Target, a DUF1905 domain-containing protein from Actinomycetes: MTHDASARSVDDEDDFEEFTFRARLQSDSDNAGAWTVVVWPGSYELLGSRMPVKVAGTVDDMPVSTSVLPFGDGAHMLPLRADVRRRLAARGTHLGDEVAVRLHRR

Starting nanobody, numbered sequentially along its chain: QWQLVESGGGLVQAGGSLRLSCTASGFINSIFSTGWYRQTAGNEREWVAFISSGGLTKYADSVKGRFTISRDNAKNTVYLQMNSLKPEDTAVYYCAAEPQSDTDEVHWGQGTPVTVSS

The two are predicted to dock like this:
Amino acid sequence: MTHDASARSVDDEDDFEEFTFRARLQSDSDNAGAWTVVVWPGSYELLGSRMPVKVAGTVDDMPVSTSVLPFGDGAHMLPLRADVRRRLAARGTHLGDEVAVRLHRR
Amino acid sequence: QWQLVESGGGLVQAGGSLRLSCTASGFINSIFSTGWYRQTAGNEREWVAFISSGGLTKYADSVKGRFTISRDNAKNTVYLQMNSLKPEDTAVYYCAAEPQSDTDEVHWGQGTPVTVSS
Repeated sequence: MTHDASARSVDDEDDFEEFTFRARLQSDSDNAGAWTVVVWPGSYELLGSRMPVKVAGTVDDMPVSTSVLPFGDGAHMLPLRADVRRRLAARGTHLGDEVAVRLHRR
Repeated sequence: QWQLVESGGGLVQAGGSLRLSCTASGFINSIFSTGWYRQTAGNEREWVAFISSGGLTKYADSVKGRFTISRDNAKNTVYLQMNSLKPEDTAVYYCAAEPQSDTDEVHWGQGTPVTVSS
């Protein structure tokens, strides 16, 4: 059943939906200056989109505002800027470790 | 301000090959990633392939083993090598780049049409 059958046609709760998940830090290269990413499994269905989606939120309480990008297998990928990566490393969080991610559409 | 320009589209027989190019020009902050997308009339645009600045690649299941994405950093160009083309690969192909800035939007190219005849 779609939500547009007999219910209200507009639901502001969808506009404020926050997504939370845990994911491992991964690298796009093994060299200095490598980008760190996290993969968001099942995000195609959660977002209702296979396109880039603008998001804002946190990674282990560090603010992020960017787009999540289609990554195949029903997933999007969230790129992490170098400053976020450095702050995670300063706390002892490195590639392969899990982080808590909170995102909403922006 | 910067732009993405696709090229290399055209008409090809089923089983043939094409190589698409996506070239970035103008003033660019760091680009994190480039992706290829495709769209048929009346349908949503669909993701095809992805390459990051560090060389991480991913492909949609429908193109794995047939398409290869690659990058030439000296030319600011990303390629999509399309082999073993099928009529269902017929679409307008778009490249899109994700810049590194938190406030920048994904940039799209204008599209290059590909027709695969049976």

Every structure and binding outcome here is a prediction from a modeled interface, not a measurement.

## Trial 1: G54S

The backbone of binder G54, in CDR2, hydrogen-bonds to target D28. How does G54S alter recognition of the target?

Prediction: Recognition worsens sharply.

Serine touches target S29 and loses the D28 bond. The loop may need glycine's small size or flexibility to place that bond.

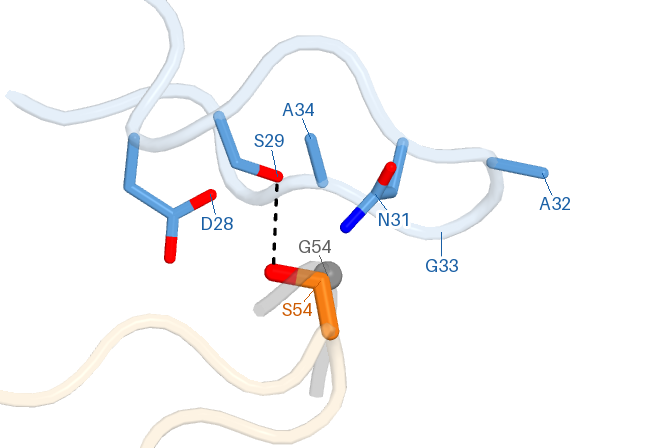
G54S, with the old residue gray, the new one orange, and target residues including D28 and S29 blue. In every panel, a dashed line is a polar contact in that particular model; the discussion ignores those that don't recur across predictions.

## Trial 2: S30L

Binder S30, in CDR1, only grazes target W35. Does S30L impair binding?

Prediction: No; binding stays about the same, and the parent sequence is kept.

Leucine finds no lasting contact, so its hydrophobic surface probably goes unused.

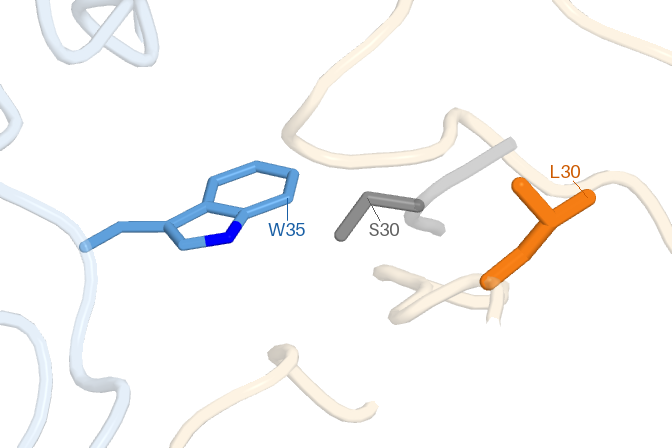
S30L beside target W35.

## Trial 3: G54S+K58R+T103I

In CDR2, G54 bonds to target D28, while K58 rests on target F71 and pairs with D73. CDR3's T103 has no regular partner. Should G54S+K58R+T103I strengthen or weaken binding?

Prediction: It weakens binding.

Serine trades the D28 bond for contact with target A34, arginine adds a bond to target F71's backbone, and isoleucine stays unengaged. G54S, harmful alone, is the likeliest cause.

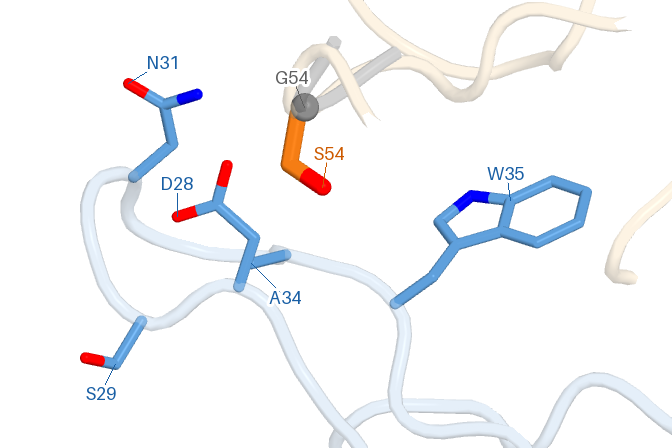
G54S near target D28, S29 and A34.

## Trial 4: S33D

Binder S33, in CDR1, brushes target L69. Can you tell whether S33D improves predicted affinity?

Prediction: No, affinity drops steeply.

No reliable binding arrangement emerges. A carboxylate may be costly to bury beside this hydrophobic patch.

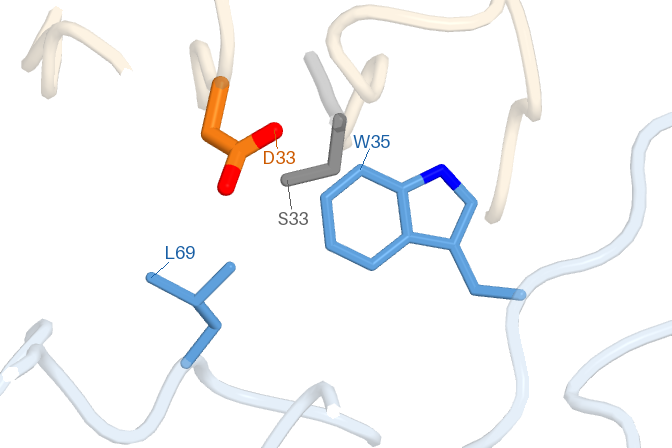
S33D near target W35 and L69.

## Trial 5: G54K

G54K puts a long, charged side chain where the binder's backbone bonds to target D28. Does the variant still hold on as well?

Prediction: No, it holds on far less well.

The complex cannot be modeled with confidence. As with serine, a side chain may disturb the loop's close approach.

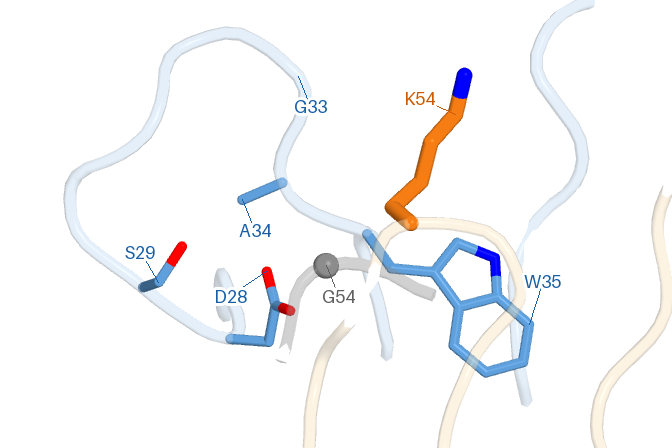
G54K near target D28, S29 and W35.

## Trial 6: Q100Y

Binder Q100, in CDR3, lies against target W35. Does Q100Y represent an improvement?

Prediction: No; binding is about level, so glutamine stays.

Tyrosine touches target W35 and R81, but binder D102 loses its salt bridge to R81. Gain and loss may cancel.

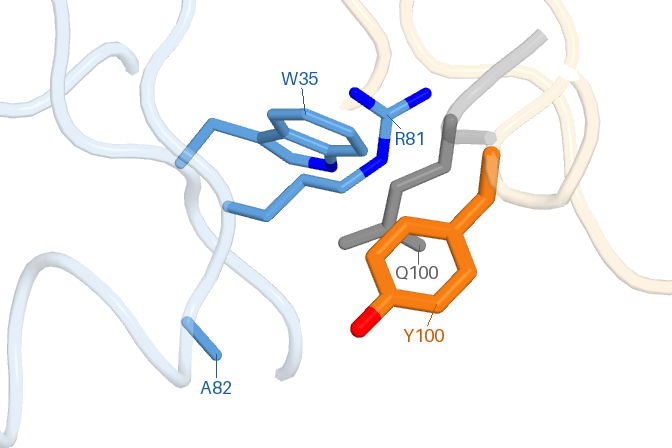
Q100Y beside target W35, R81 and A82.

## Trial 7: F50M+K58F+Q100W

CDR2's F50 contacts target L69, F71 and M77. Binder K58 meets target F71 and D73, and binder Q100 meets target W35. How does F50M+K58F+Q100W alter recognition?

Prediction: Recognition becomes much worse.

There is no trustworthy pose to inspect. Removing the charge that pairs with target D73 could contribute, but no substitution can be singled out.

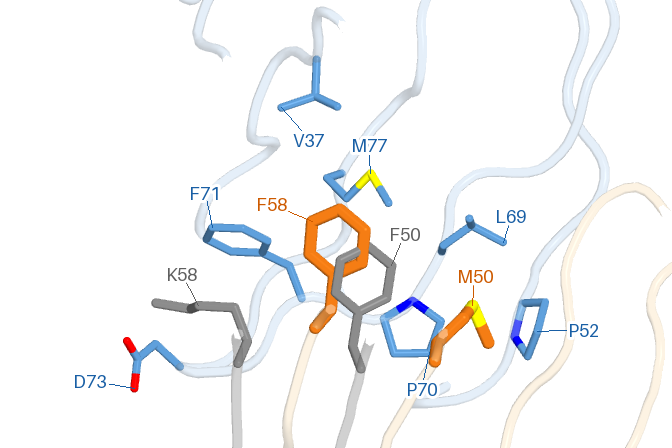
F50M and K58F near target L69, F71, D73 and M77.

## Trial 8: K58R

Binder K58 leans on target F71 and forms a salt bridge with D73. Does K58R alone impair binding?

Prediction: No, it improves binding, and K58R joins the parent sequence.

Arginine keeps both interactions and hydrogen-bonds to target F71's backbone, although binder L56 loses contact with F71. The broad guanidinium group probably helps by serving a carboxylate and a backbone carbonyl at once.

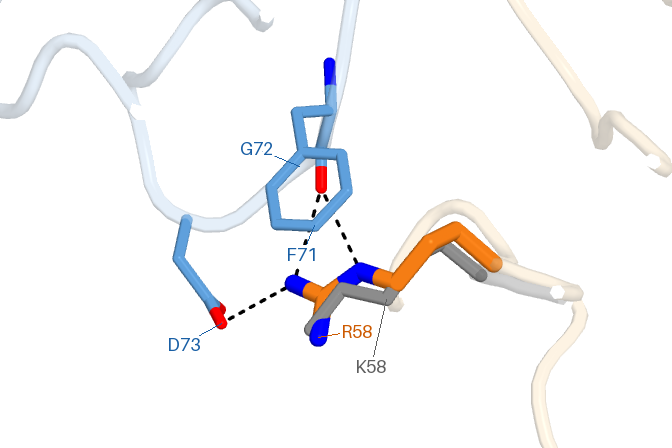
K58R beside target F71, G72 and D73.

## Trial 9: E105Y

Binder E105, in CDR3, forms a salt bridge with target K54. Is E105Y expected to strengthen or weaken binding?

Prediction: It weakens binding greatly.

Tyrosine finds no stable partner, and binder F32 slips off target V37. The charge pair may have been steadying CDR3.

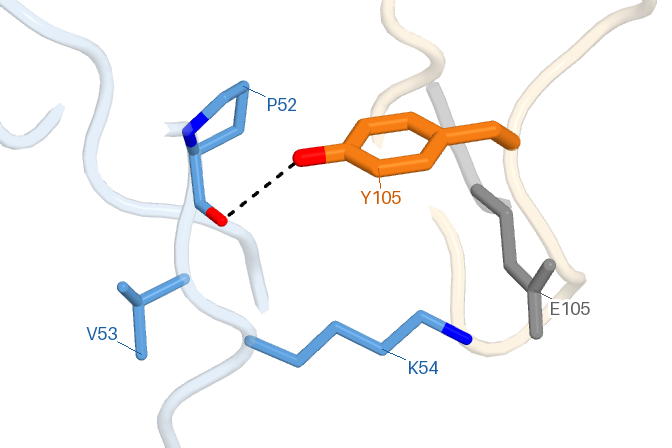
E105Y near target P52, V53 and K54.

## Trial 10: F32Y+S52G+D102E

CDR1's F32 nestles among target D28, W35, V37, L69, M77 and P79. CDR2's S52 bonds to target D28, and CDR3's D102 touches target S65. Would you say F32Y+S52G+D102E improves computed affinity?

Prediction: No, affinity drops.

Tyrosine retains only target W35, M77 and P79, glycine loses the hydrogen bond, and glutamate is unengaged. Poorer packing and a looser hold on D28 are both plausible causes, inseparable here.

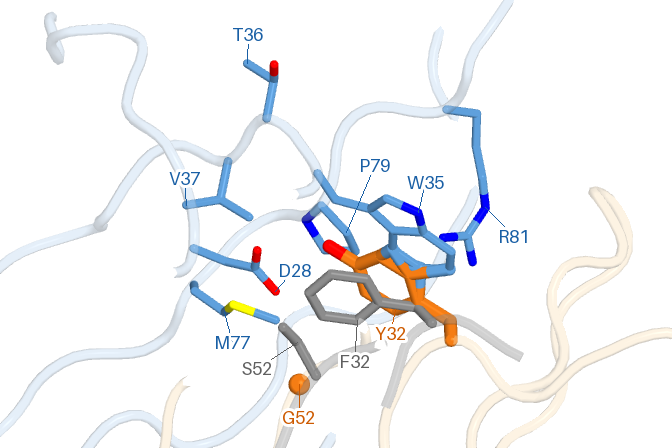
F32Y and S52G near target D28, W35, M77 and P79.

## Trial 11: D104E

Binder D104, in CDR3, makes no persistent target contact. Does the D104E variant hold on as well as before?

Prediction: No, it holds on less well.

Glutamate is equally unattached, while binder G54's bond moves from target D28 to S29. The local contacts do not explain this.

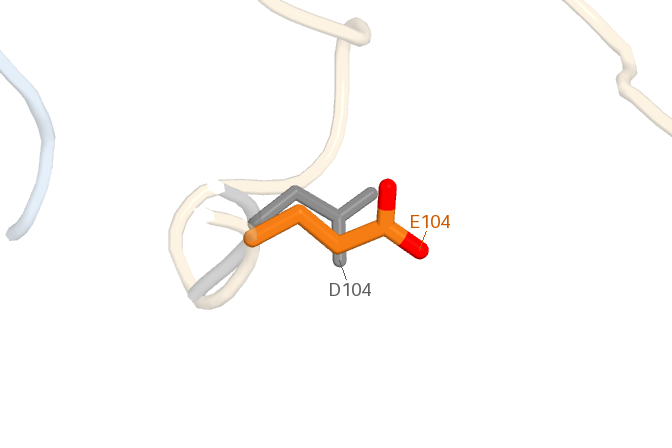
D104E, with no target residue near enough to draw.

## Trial 12: G54Y

G54Y adds an aromatic ring at the binder's backbone bond to target D28. Is this an improvement in binding?

Prediction: No, a large regression.

Tyrosine reaches target W35, but the bond disappears and binder F32 leaves target V37, L69 and M77. Accommodating the ring apparently disrupts the hydrophobic center.

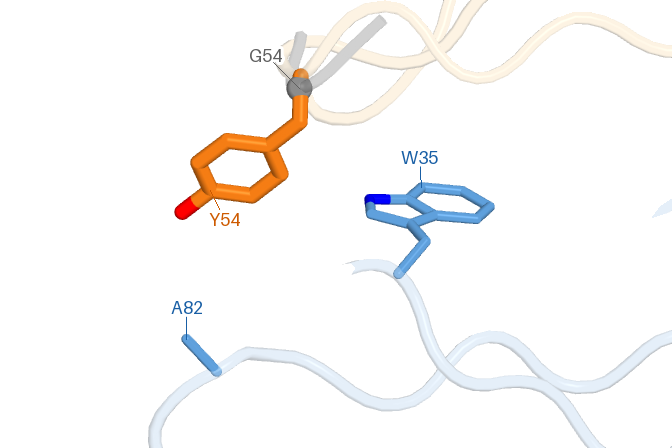
G54Y near target W35 and A82, with the old binder laid onto the new pose.

## Trial 13: G54T

G54T gives that same binder glycine, bonded to target D28, a small branched side chain. How does recognition change?

Prediction: Recognition worsens greatly.

The binder shifts, and threonine hydrogen-bonds to target W35 and the backbone of G33. These bonds seemingly cannot repay the loss of the D28 bond and some of binder F32's packing.

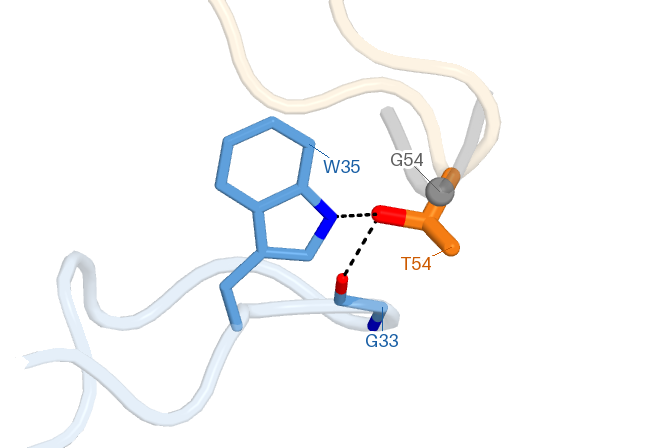
G54T near target G33 and W35, with the old binder laid onto the new pose.

## Trial 14: G54K

The parent sequence now carries R58, and its G54 still bonds to target D28. Does G54K impair binding in this setting?

Prediction: Yes, severely.

Again no dependable pose appears, suggesting that arginine cannot compensate for losing this glycine.

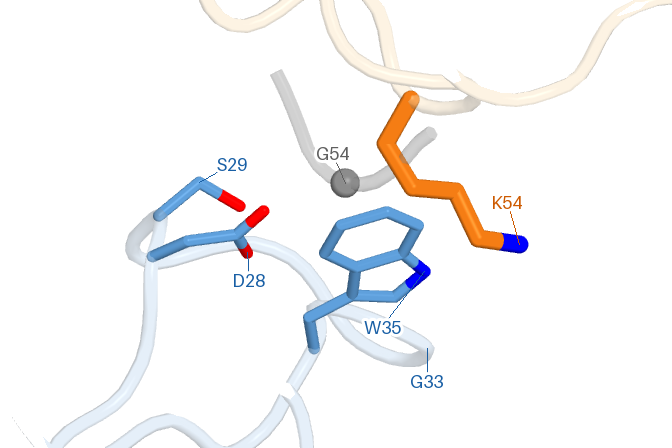
G54K near target D28, G33 and W35.

## Trial 15: F50V

Binder F50 now sits against target F71 and M77. Is F50V predicted to strengthen or weaken binding?

Prediction: It strengthens binding and enters the parent sequence.

Valine touches only target M77. A smaller hydrophobic side chain may ease crowding, though the contacts alone do not explain the gain.

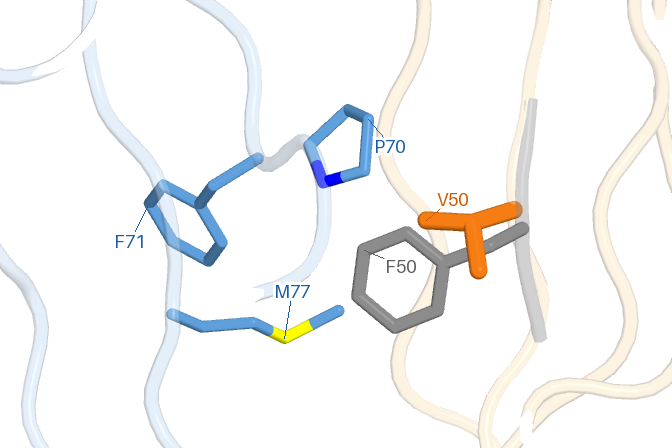
F50V beside target P70, F71 and M77.

## Trial 16: D104E

With V50 in place, binder D104 still lacks a regular partner. Can anyone say whether D104E improves modeled affinity?

Prediction: No, affinity falls sharply.

Glutamate remains unengaged, but the binder moves and its F32 loses target D28, V37 and L69. An indirect effect on CDR3's shape could underlie both D104E results.

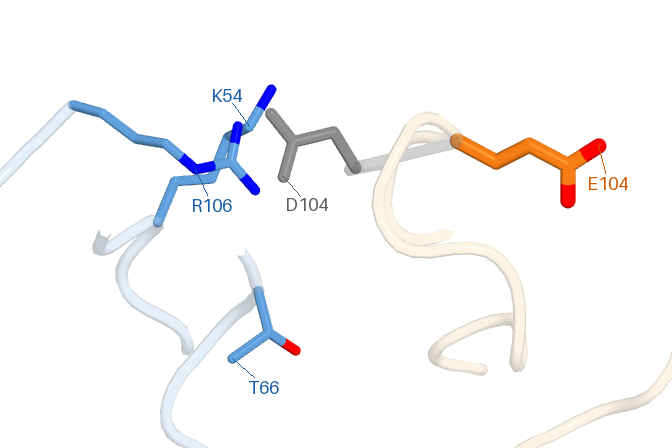
D104E near target K54, T66 and R106.

## Trial 17: G54S+Q100K+E105Y

Binder G54 and E105 pair with target D28 and K54 respectively, while binder Q100 touches target W35, P79, L80 and R81. Does G54S+Q100K+E105Y hold on as well as the parent sequence?

Prediction: No, far less well.

No convincing complex emerges. G54S and E105Y each hurt alone and probably suffice to explain this.

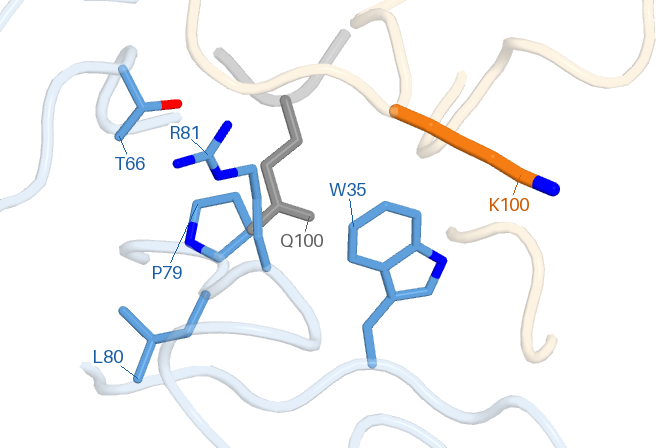
Q100K near target W35, P79 and R81, with the variant laid onto the earlier design's pose.

## Trial 18: S52T+E98L+Q100K

Binder S52 bonds to target D28. In CDR3, E98 touches target L69, and Q100 contacts target W35, P79, L80 and R81. Does S52T+E98L+Q100K represent an improvement in binding?

Prediction: Yes, and all three substitutions are carried forward.

Threonine keeps the bond and adds target M77, leucine rests on L69, and lysine retains W35. Binder S101 and T103 gain contacts with target R81 and W35 respectively. Leucine plausibly suits its nonpolar neighbor better than glutamate, and threonine's methyl adds packing, but the credit belongs to the set.

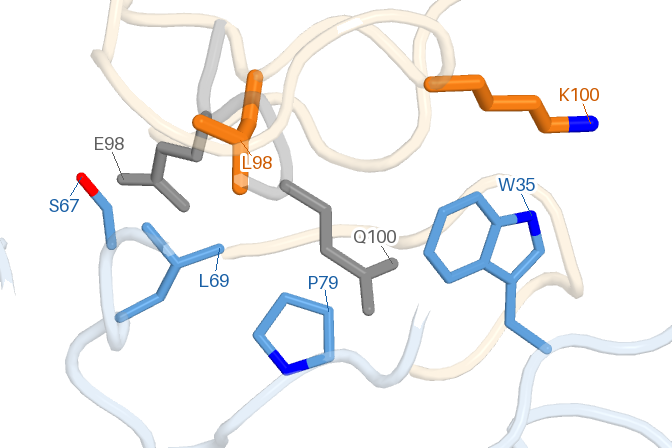
Q100K and E98L near target W35 and L69, with the old binder laid onto the new pose.

## What the target wants

The best design, predicted to bind far better than the start and with a confidently modeled interface, carries F50V+S52T+K58R+E98L+Q100K: QWQLVESGGGLVQAGGSLRLSCTASGFINSIFSTGWYRQTAGNEREWVAVITSGGLTRYADSVKGRFTISRDNAKNTVYLQMNSLKPEDTAVYYCAALPKSDTDEVHWGQGTPVTVSS

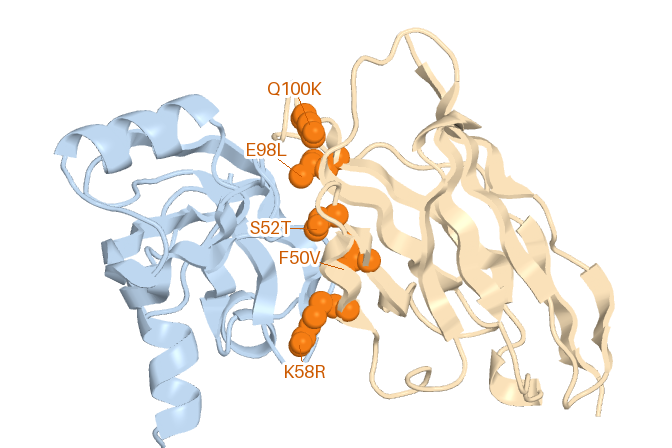
The final complex, with the target pale blue, the binder pale orange, and side chains that differ from the start as orange spheres.

The predictions favor a hydrophobic center, with binder F32 against target W35, V37, L69, M77 and P79, binder L98 alongside, and valine over phenylalanine at binder position 50. Framework residues Y37, W47 and W108 cover the target's M51, P52 and P70 to G72, though none was varied.

Around this, they favor well-placed polar groups: binder T52 and the G54 backbone bond to target D28, and binder R58 engages target F71 and D73. In the final model, binder T103 and D104 bond along target S65 to S67, with D104 also pairing with target R106.

The predictions disfavor every replacement tried for binder G54, as well as S33D, D104E and E105Y, even though E105's salt bridge is absent from the final model. They favor keeping the binder's D28 bonds and F32 packing over gaining new contacts at their expense.